A nanobody against 7,8-dihydroneopterin aldolase, swap by swap

A surface rich in lysine poses a chemical problem. Each lysine ends in a positive charge that is comfortable in water, yet carries it on a greasy stalk, so a binder can pair with the tip or lie against the stalk. This site on bacterial 7,8-dihydroneopterin aldolase, an enzyme of folate synthesis, mixes several lysines with a phenylalanine, a polar stretch of helix and a proline-containing loop.

The target sequence: MSDLIRIVGVKAKGFHGVLESEQKRGQKFIVDVELRLTLSKLNDDLTKTVNYAQVAMVINDQITGKPQKLIESLAENIAVKILKDFKKVKSVKVTVHKPKAPIALNFKDIQVEIERSR

The starting nanobody: QVQLVETGGGLVQAGGSLRLSCATSGFIFNIQIMGWYRQAPGKERELVASIASSGYPRYADSVKGRFTISRDNAKNTISLEMNSLKPDDTAVYYCNIEIVGDEDEINWGQGTQVTVSS

The two are predicted to dock like this:
């Protein structure tokens, strides 16, 4: 079991969805990630870990970027980008929240969670 | 308090071009979306173009291919290049910003007049 860095609750407005109303008006999305990597033997050296501020910016750019029809696709794109940009990350778990999905039912949240490894 | 200042409006003949600019004042973090809206006399205010912090642009169908939005994140400014202007583009153009957080904020400029003569 590798060590973890968690980034929880990156919130931004995005236009992901299949409905015209979602694509025109947008809604808030929330993303959590867990980064699995080795954090032993760092010797207080910034170059031997992952810059979590940069990861958070990647997440924000994906939420606010090109719309996807499915939040499964948004989650996939975030995971792929993180693994591509941050070589020290062995695996990433991505959770995308869509709490205001325009469904005519009462619910608290809708989440898609995926995990991808190098 | 955030203030927005639009510049670049004016009178132009059909087929002509204008460039609008919008500058923000004050110290602002986390501006998710900046954009241009317009309102002609007797009509509803409508989106013209917006641009996310990621740089991803959105355009109304009526202006696609003719207008280009751009953003400078370091200065929190946006520009709108308007080419092939038509009399139907005549309106007051408003800059806005959206800040997404625990409470969302939407701020508007005072507007700048664009008049396209035939």
């Amino acid at each position: 079991m590798s060590d973890l860095i968690r980034i929880v609750g990156v919130k931004a407005k995005g236009f992901h969805g299949v409905l015209e109303s979602e694509q025109k008006r947008g809604q808030k999305f929330i993303v959590d990630v867990e980064l699995r990597l080795t954090l032993s033997k760092l010797n207080d050296d910034l170059t031997k870990t992952v810059n979590y501020a940069q990861v958070a910016m990647v997440i924000n750019d994906q939420i606010t970027g090109k719309p996807q029809k499915l939040i499964e696709s948004l989650a996939e794109n975030i995971a792929v980008k993180i693994l591509k940009d941050f070589k020290k990350v062995k695996s990433v778990k991505v959770t995308v929240h869509k709490p205001k999905a325009p469904i005519a039912l009462n619910f608290k949240d809708i989440q898609v969670e995926i995990e991808r490894s190098r | 308090q955030v203030q927005l200042v639009e510049t670049g409006g004016g009178l132009v003949q059909a087929g002509g071009s204008l460039r609008l600019s919008c500058a923000t004042s004050g110290f602002i973090f986390n501006i998710q979306i900046m954009g241009w809206y317009r309102q002609a006399p007797g009509k509803e205010r409508e989106l013209v173009a917006s641009i996310a912090s990621s740089g991803y642009p959105r355009y109304a169908d009526s202006v696609k291919g003719r207008f280009t939005i751009s953003r400078d994140n370091a200065k929190n400014t946006i520009s709108l290049e308007m080419n092939s202007l038509k009399p139907d583009d005549t309106a007051v153009y408003y800059c806005n910003i959206e800040i997404v957080g625990d409470e969302d904020e939407i701020n508007w400029g005072q507007g700048t007049q664009v008049t396209v003569s035939s």

Numbering runs sequentially along each chain and follows no antibody scheme. The structures and the effects of the swaps all come from computation, with nothing measured at the bench.

In the starting model, the nanobody's CDR1 lies on the target's A12, K13 and F15. CDR2 reaches the helix bearing N60, D61 and T64 and the loop after it, while acidic CDR3 side chains form salt bridges with the target's K11, K13 and K28.

The first trial is S54N+Y56R in CDR2, and the predicted effect is strongly negative. The binder's S54 starts out against the target's D61 and hydrogen bonded to T64, while its Y56 covers the target's G65, K66 and P67. The variant has no reliable modelled pose. An arginine beside K66 may be repelled, but either swap could be responsible.

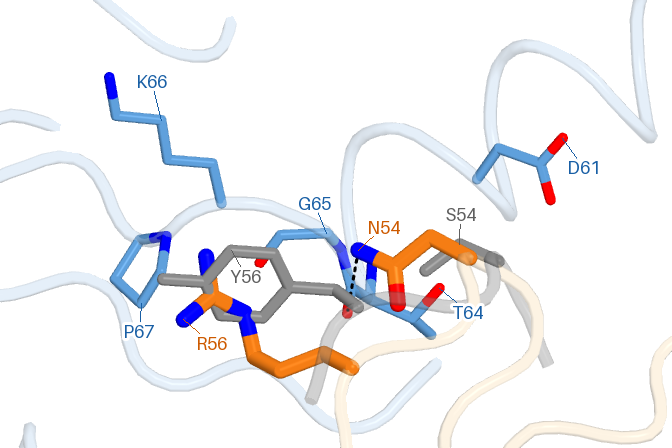
S54N+Y56R near the target's D61, T64 and G65 to P67, with old side chains gray, new ones orange and target residues blue. In every panel, a dashed line is a polar contact in that particular model; the text follows the consensus of the predictions, so the two can differ.

Trial 2, V100I+G101L in CDR3, also has a large negative predicted effect. Binder position 100 moves from the target's K11, A12 and K28 to K13 and Q27, and the new leucine settles on K11. Hydrogen bonds appear elsewhere, but the binder's D104 loses its salt bridge to K28 and its Q32 leaves A12. The added bulk seems to shift the interface.

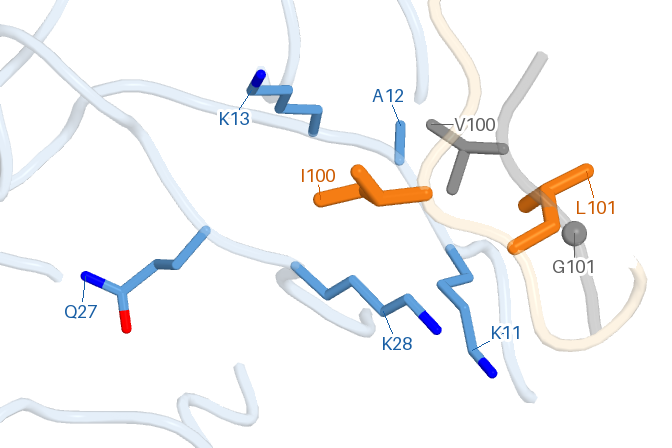
V100I+G101L with the target's K11, A12, K13, Q27 and K28.

For Y56K alone, in trial 3, the predicted effect is sharply negative. The tyrosine's broad contact with the target's G65 to P67 loop gives way to a complex that cannot be placed with confidence. Lysine has no flat face and brings a like charge toward K66, and both could matter.

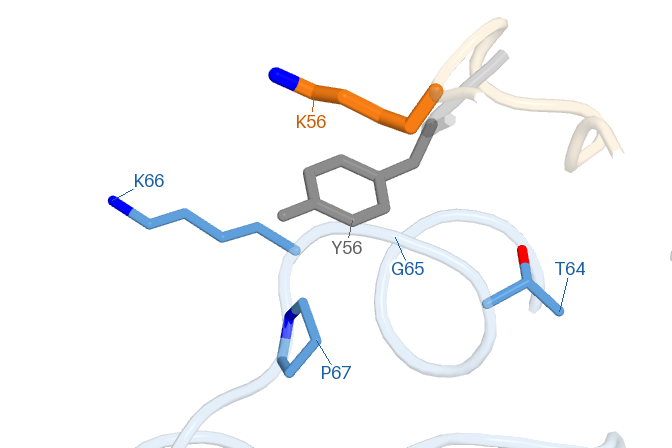
Y56K beside the target's T64, G65, K66 and P67.

Trial 4 is Y56Q, with a negative predicted effect. Glutamine still touches the target's G65 and K66, and even hydrogen bonds to the K66 backbone, but it loses P67. Aromatic rings stack well on proline, and the new bond apparently cannot replace that packing.

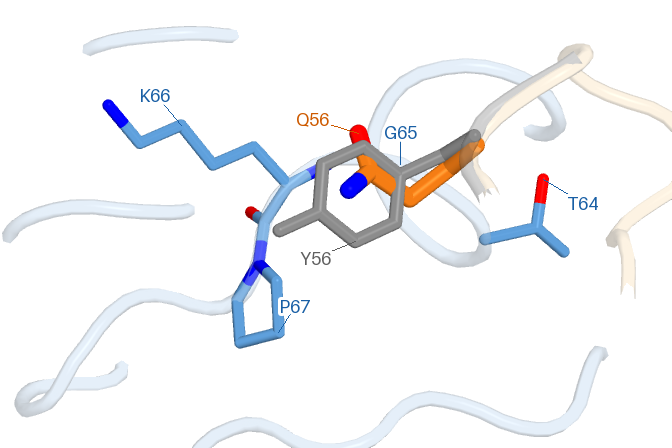
Y56Q beside the target's T64, G65, K66 and P67.

In trial 5, Q32N+I33G in CDR1 has a strongly negative predicted effect. The glutamine rested on the target's A12 and the isoleucine on K13 and F15. With one shortened and the other stripped of its side chain, no dependable pose emerges. Lost hydrophobic contact is a plausible cause, though the swaps cannot be separated.

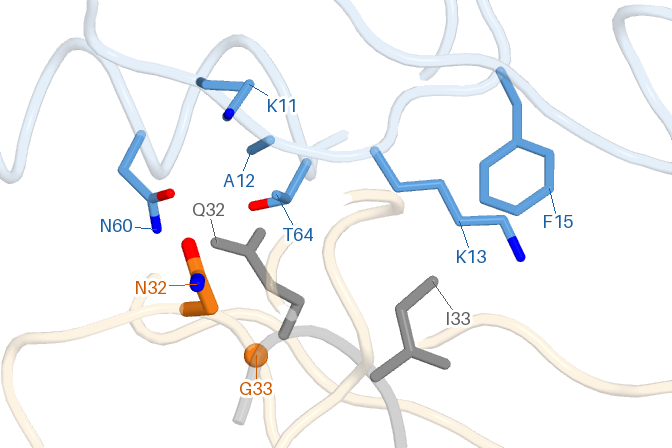
Q32N+I33G with target residues including A12, K13 and F15.

The predicted effect of Q32T+E98Q, trial 6, is negative. Threonine keeps no lasting hold on the target where glutamine reached A12. In CDR3, neutralizing the binder's E98 reduces a salt bridge with the target's K13 to a glancing touch. Either loss could account for the result.

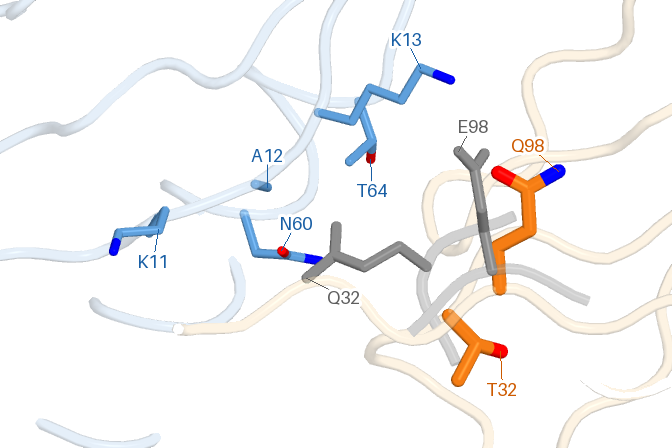
Q32T+E98Q with target residues including A12 and K13.

Trial 7 puts A52Y+R58Y into CDR2, and the predicted effect is heavily negative. The alanine sat against the target's T64, while the arginine lay on F15 and hydrogen bonded to the backbone of Q23. The new model is too uncertain to read. A tyrosine may not fit the alanine's space, or the arginine's bond may be missed.

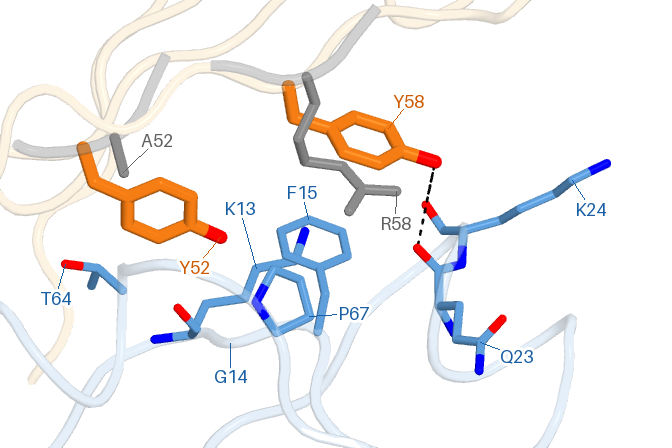
A52Y+R58Y with target residues including F15, Q23 and T64.

Y56L+V100A follows in trial 8, with a large negative predicted effect. These swaps shrink the binder's side chains over the target's G65 to P67 loop and over K11, A12 and K28, and no trustworthy pose results. Both positions stay hydrophobic, which suggests that size or shape matters at one or both.

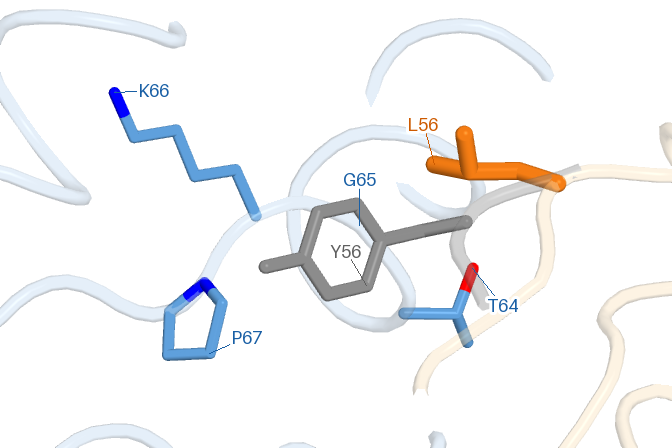
Y56L beside the target's T64, G65, K66 and P67.

Trial 9 is N30G, and the predicted effect is essentially neutral. Neither side chain nor its absence gives this CDR1 position a persistent contact with the target, so there is apparently little to lose. The starting nanobody remains the best design so far.

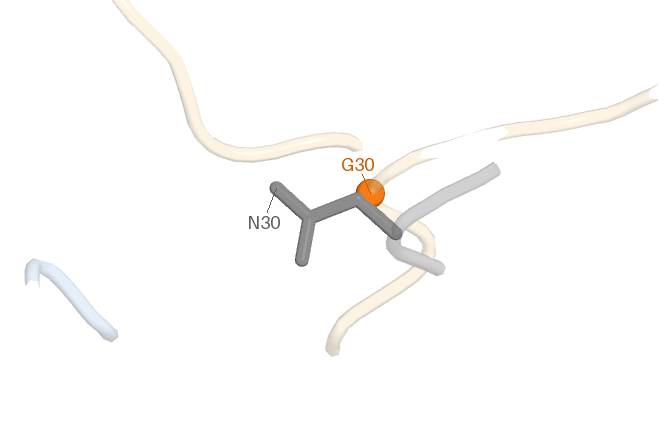
N30G, with no target residue close enough to draw.

With I33F in trial 10, the predicted effect is positive. Phenylalanine keeps the isoleucine's contacts with the target's K13 and F15 and extends to T64. Its ring probably fills the space among a lysine stalk, another ring and a threonine more completely. Elsewhere, the binder's R58 gains a hydrogen bond to the target's K24 backbone, and its S54 loses one to the T64 backbone. I33F is carried forward in the best design so far.

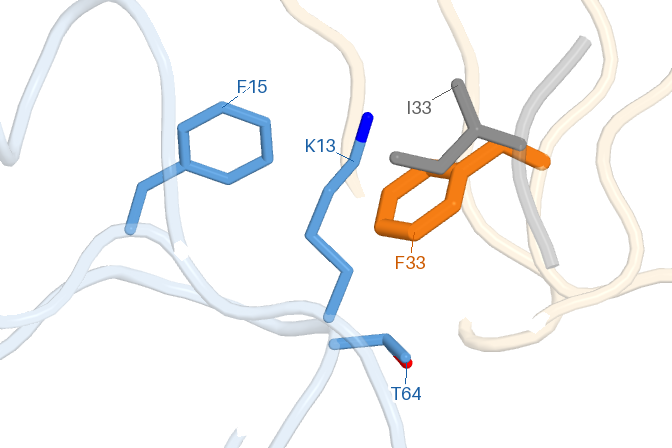
I33F among the target's K13, F15 and T64.

Trial 11 adds N30D to that design, for a negative predicted effect. Binder position 30 has no stable contact before or after, so the contacts do not explain it. Since glycine was tolerated earlier, the added charge is one suspect.

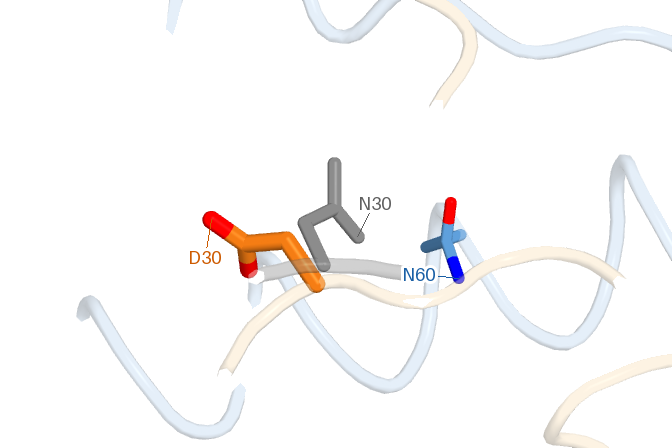
N30D near the target's N60.

Trial 12 combines S53H+V100Y, and the predicted effect is positive. In CDR2, the serine's hydrogen bond to the target's N60 is replaced by a histidine that lies against M57 and D61 and hydrogen bonds to D61. In CDR3, the valine touching the target's A12 and K28 becomes a tyrosine against K13 and K28, where a ring is well suited to lysine stalks. The design improves even though the binder's E98 loses its salt bridge to K13. The credit cannot be divided, and both swaps join I33F in the best design so far.

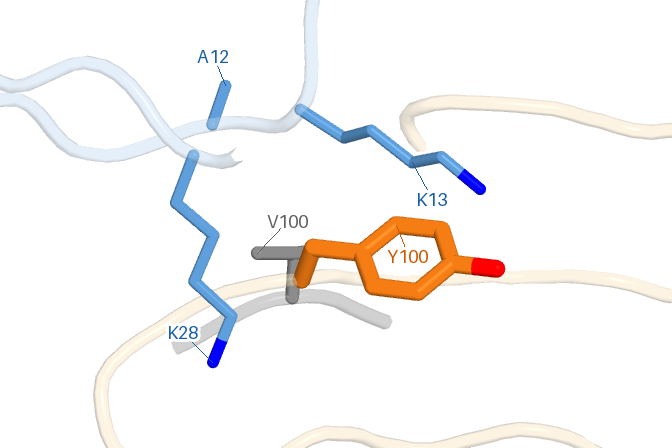
V100Y with the target's A12, K13 and K28.

Y56Q returns on this new background in trial 13, where its predicted effect is strongly negative. Of the target loop covered by the tyrosine, glutamine now touches only G65, and the binder's Q32 also comes off the target's T64. The gains elsewhere do not seem to make the ring dispensable.

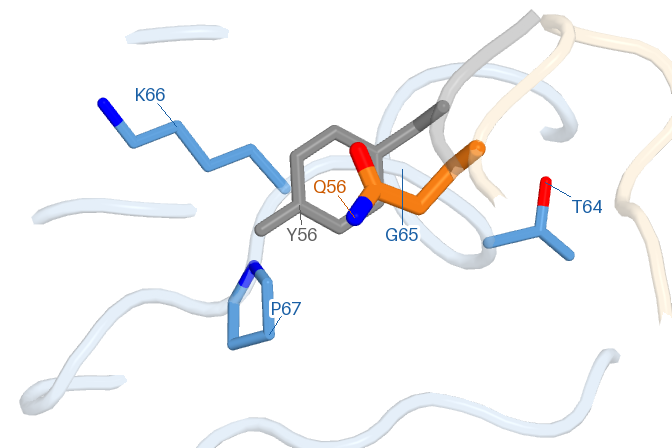
Y56Q on the updated design, beside the target's T64, G65, K66 and P67.

In trial 14, F33S+S54N has a large negative predicted effect. Serine only grazes the target's T64 where phenylalanine met K13, F15 and T64, and the binder's Q32 loses its hold on K11, A12 and T64. New salt bridges to the target's K13 and K28 do not compensate. Asparagine at binder position 54 still touches D61, so the missing ring is the likelier cause, though it is not isolated here.

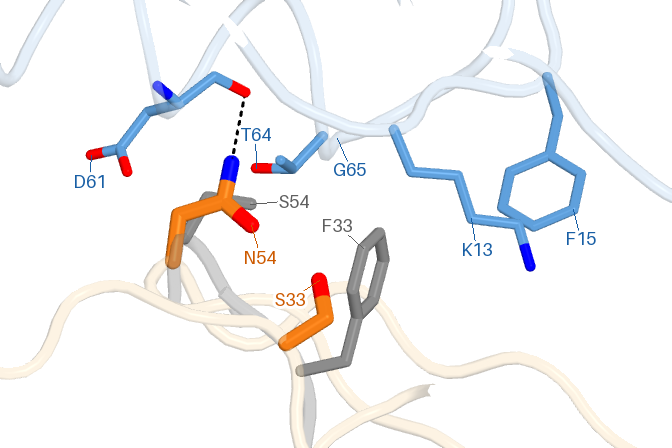
F33S+S54N with target residues including K13, F15, D61 and T64.

For R58V+Y100T, trial 15, the predicted effect is again far into the negative. Neither smaller side chain holds a contact, abandoning the target's F15 and Q23 on one side and K13 and K28 on the other. The binder's E98 regains its salt bridge to K13, but its G101 and D102 lose their links to K28 and K11. The short replacements probably cannot span the gap.

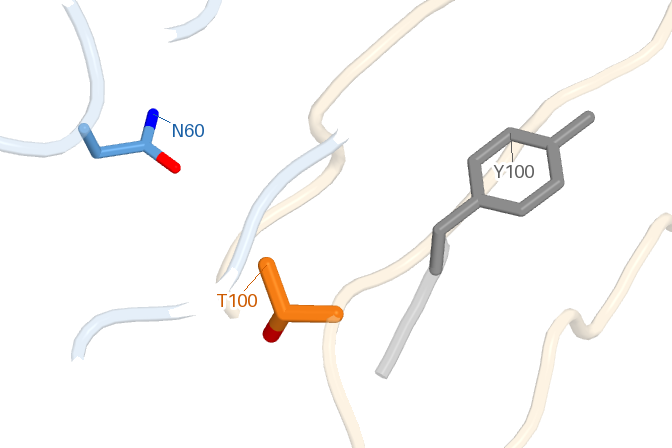
Y100T near the target's N60, with the old binder laid onto the new pose.

Trial 16 is F33M+Y56E, and the predicted effect is strongly negative. Methionine merely brushes the target's K13, giving up F15 and T64. Glutamate stays on the target's G65 and K66 but loses P67, and forms no salt bridge despite the neighboring lysine. The binder's G101 and D102 again let go of K28 and K11. Losing either ring could explain the decline.

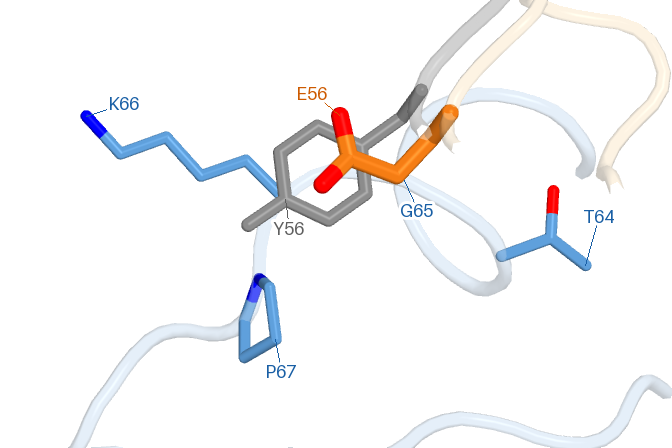
Y56E beside the target's T64, G65, K66 and P67.

The best design overall is the one from trial 12, carrying I33F+S53H+V100Y. It is predicted to be far better than the start, and its interface is modelled with confidence.

Its sequence: QVQLVETGGGLVQAGGSLRLSCATSGFIFNIQFMGWYRQAPGKERELVASIAHSGYPRYADSVKGRFTISRDNAKNTISLEMNSLKPDDTAVYYCNIEIYGDEDEINWGQGTQVTVSS

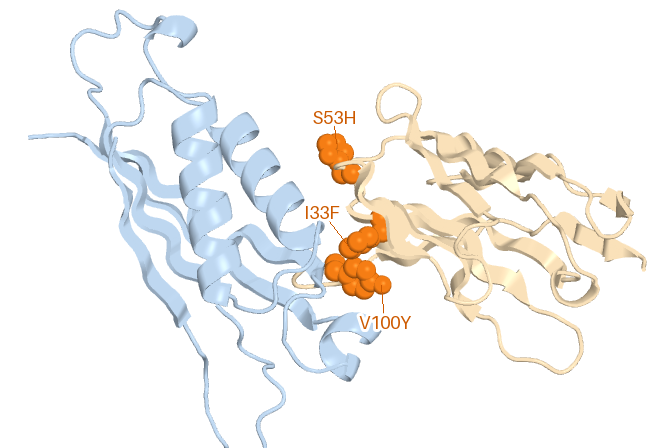
The whole final complex, with the target pale blue, the binder pale orange and the side chains that differ from the start as orange spheres.

For this target, the predictions favor rings laid across lysine stalks and the surfaces beside them. The clearest cases are the binder's F33, against the target's K13, F15 and T64, and its Y56, over G65, K66 and P67. The binder's H53 on the target's M57 and D61 and its Y100 on K13 and K28 are favored as a pair.

Around the rings, the favored design keeps a long, polar Q32 reaching the target's K11 backbone, A12 and T64, small A52 and S54 against the helix, and R58 on the target's F15 and Q23 backbone. The binder's G101 hydrogen bonds to K28 through its backbone, and its acidic D102 and D104 pair with the target's K11 and K28. Most of these supporting choices were tested only in pairs or not at all.

The predictions disfavor trading the binder's Y56 for a charged or amide side chain and placing an aspartate at its position 30. Paired swaps also caution against shrinking binder positions 33, 58 or 100. In these models, an extra hydrogen bond or salt bridge does not make up for the loss of a well-seated ring.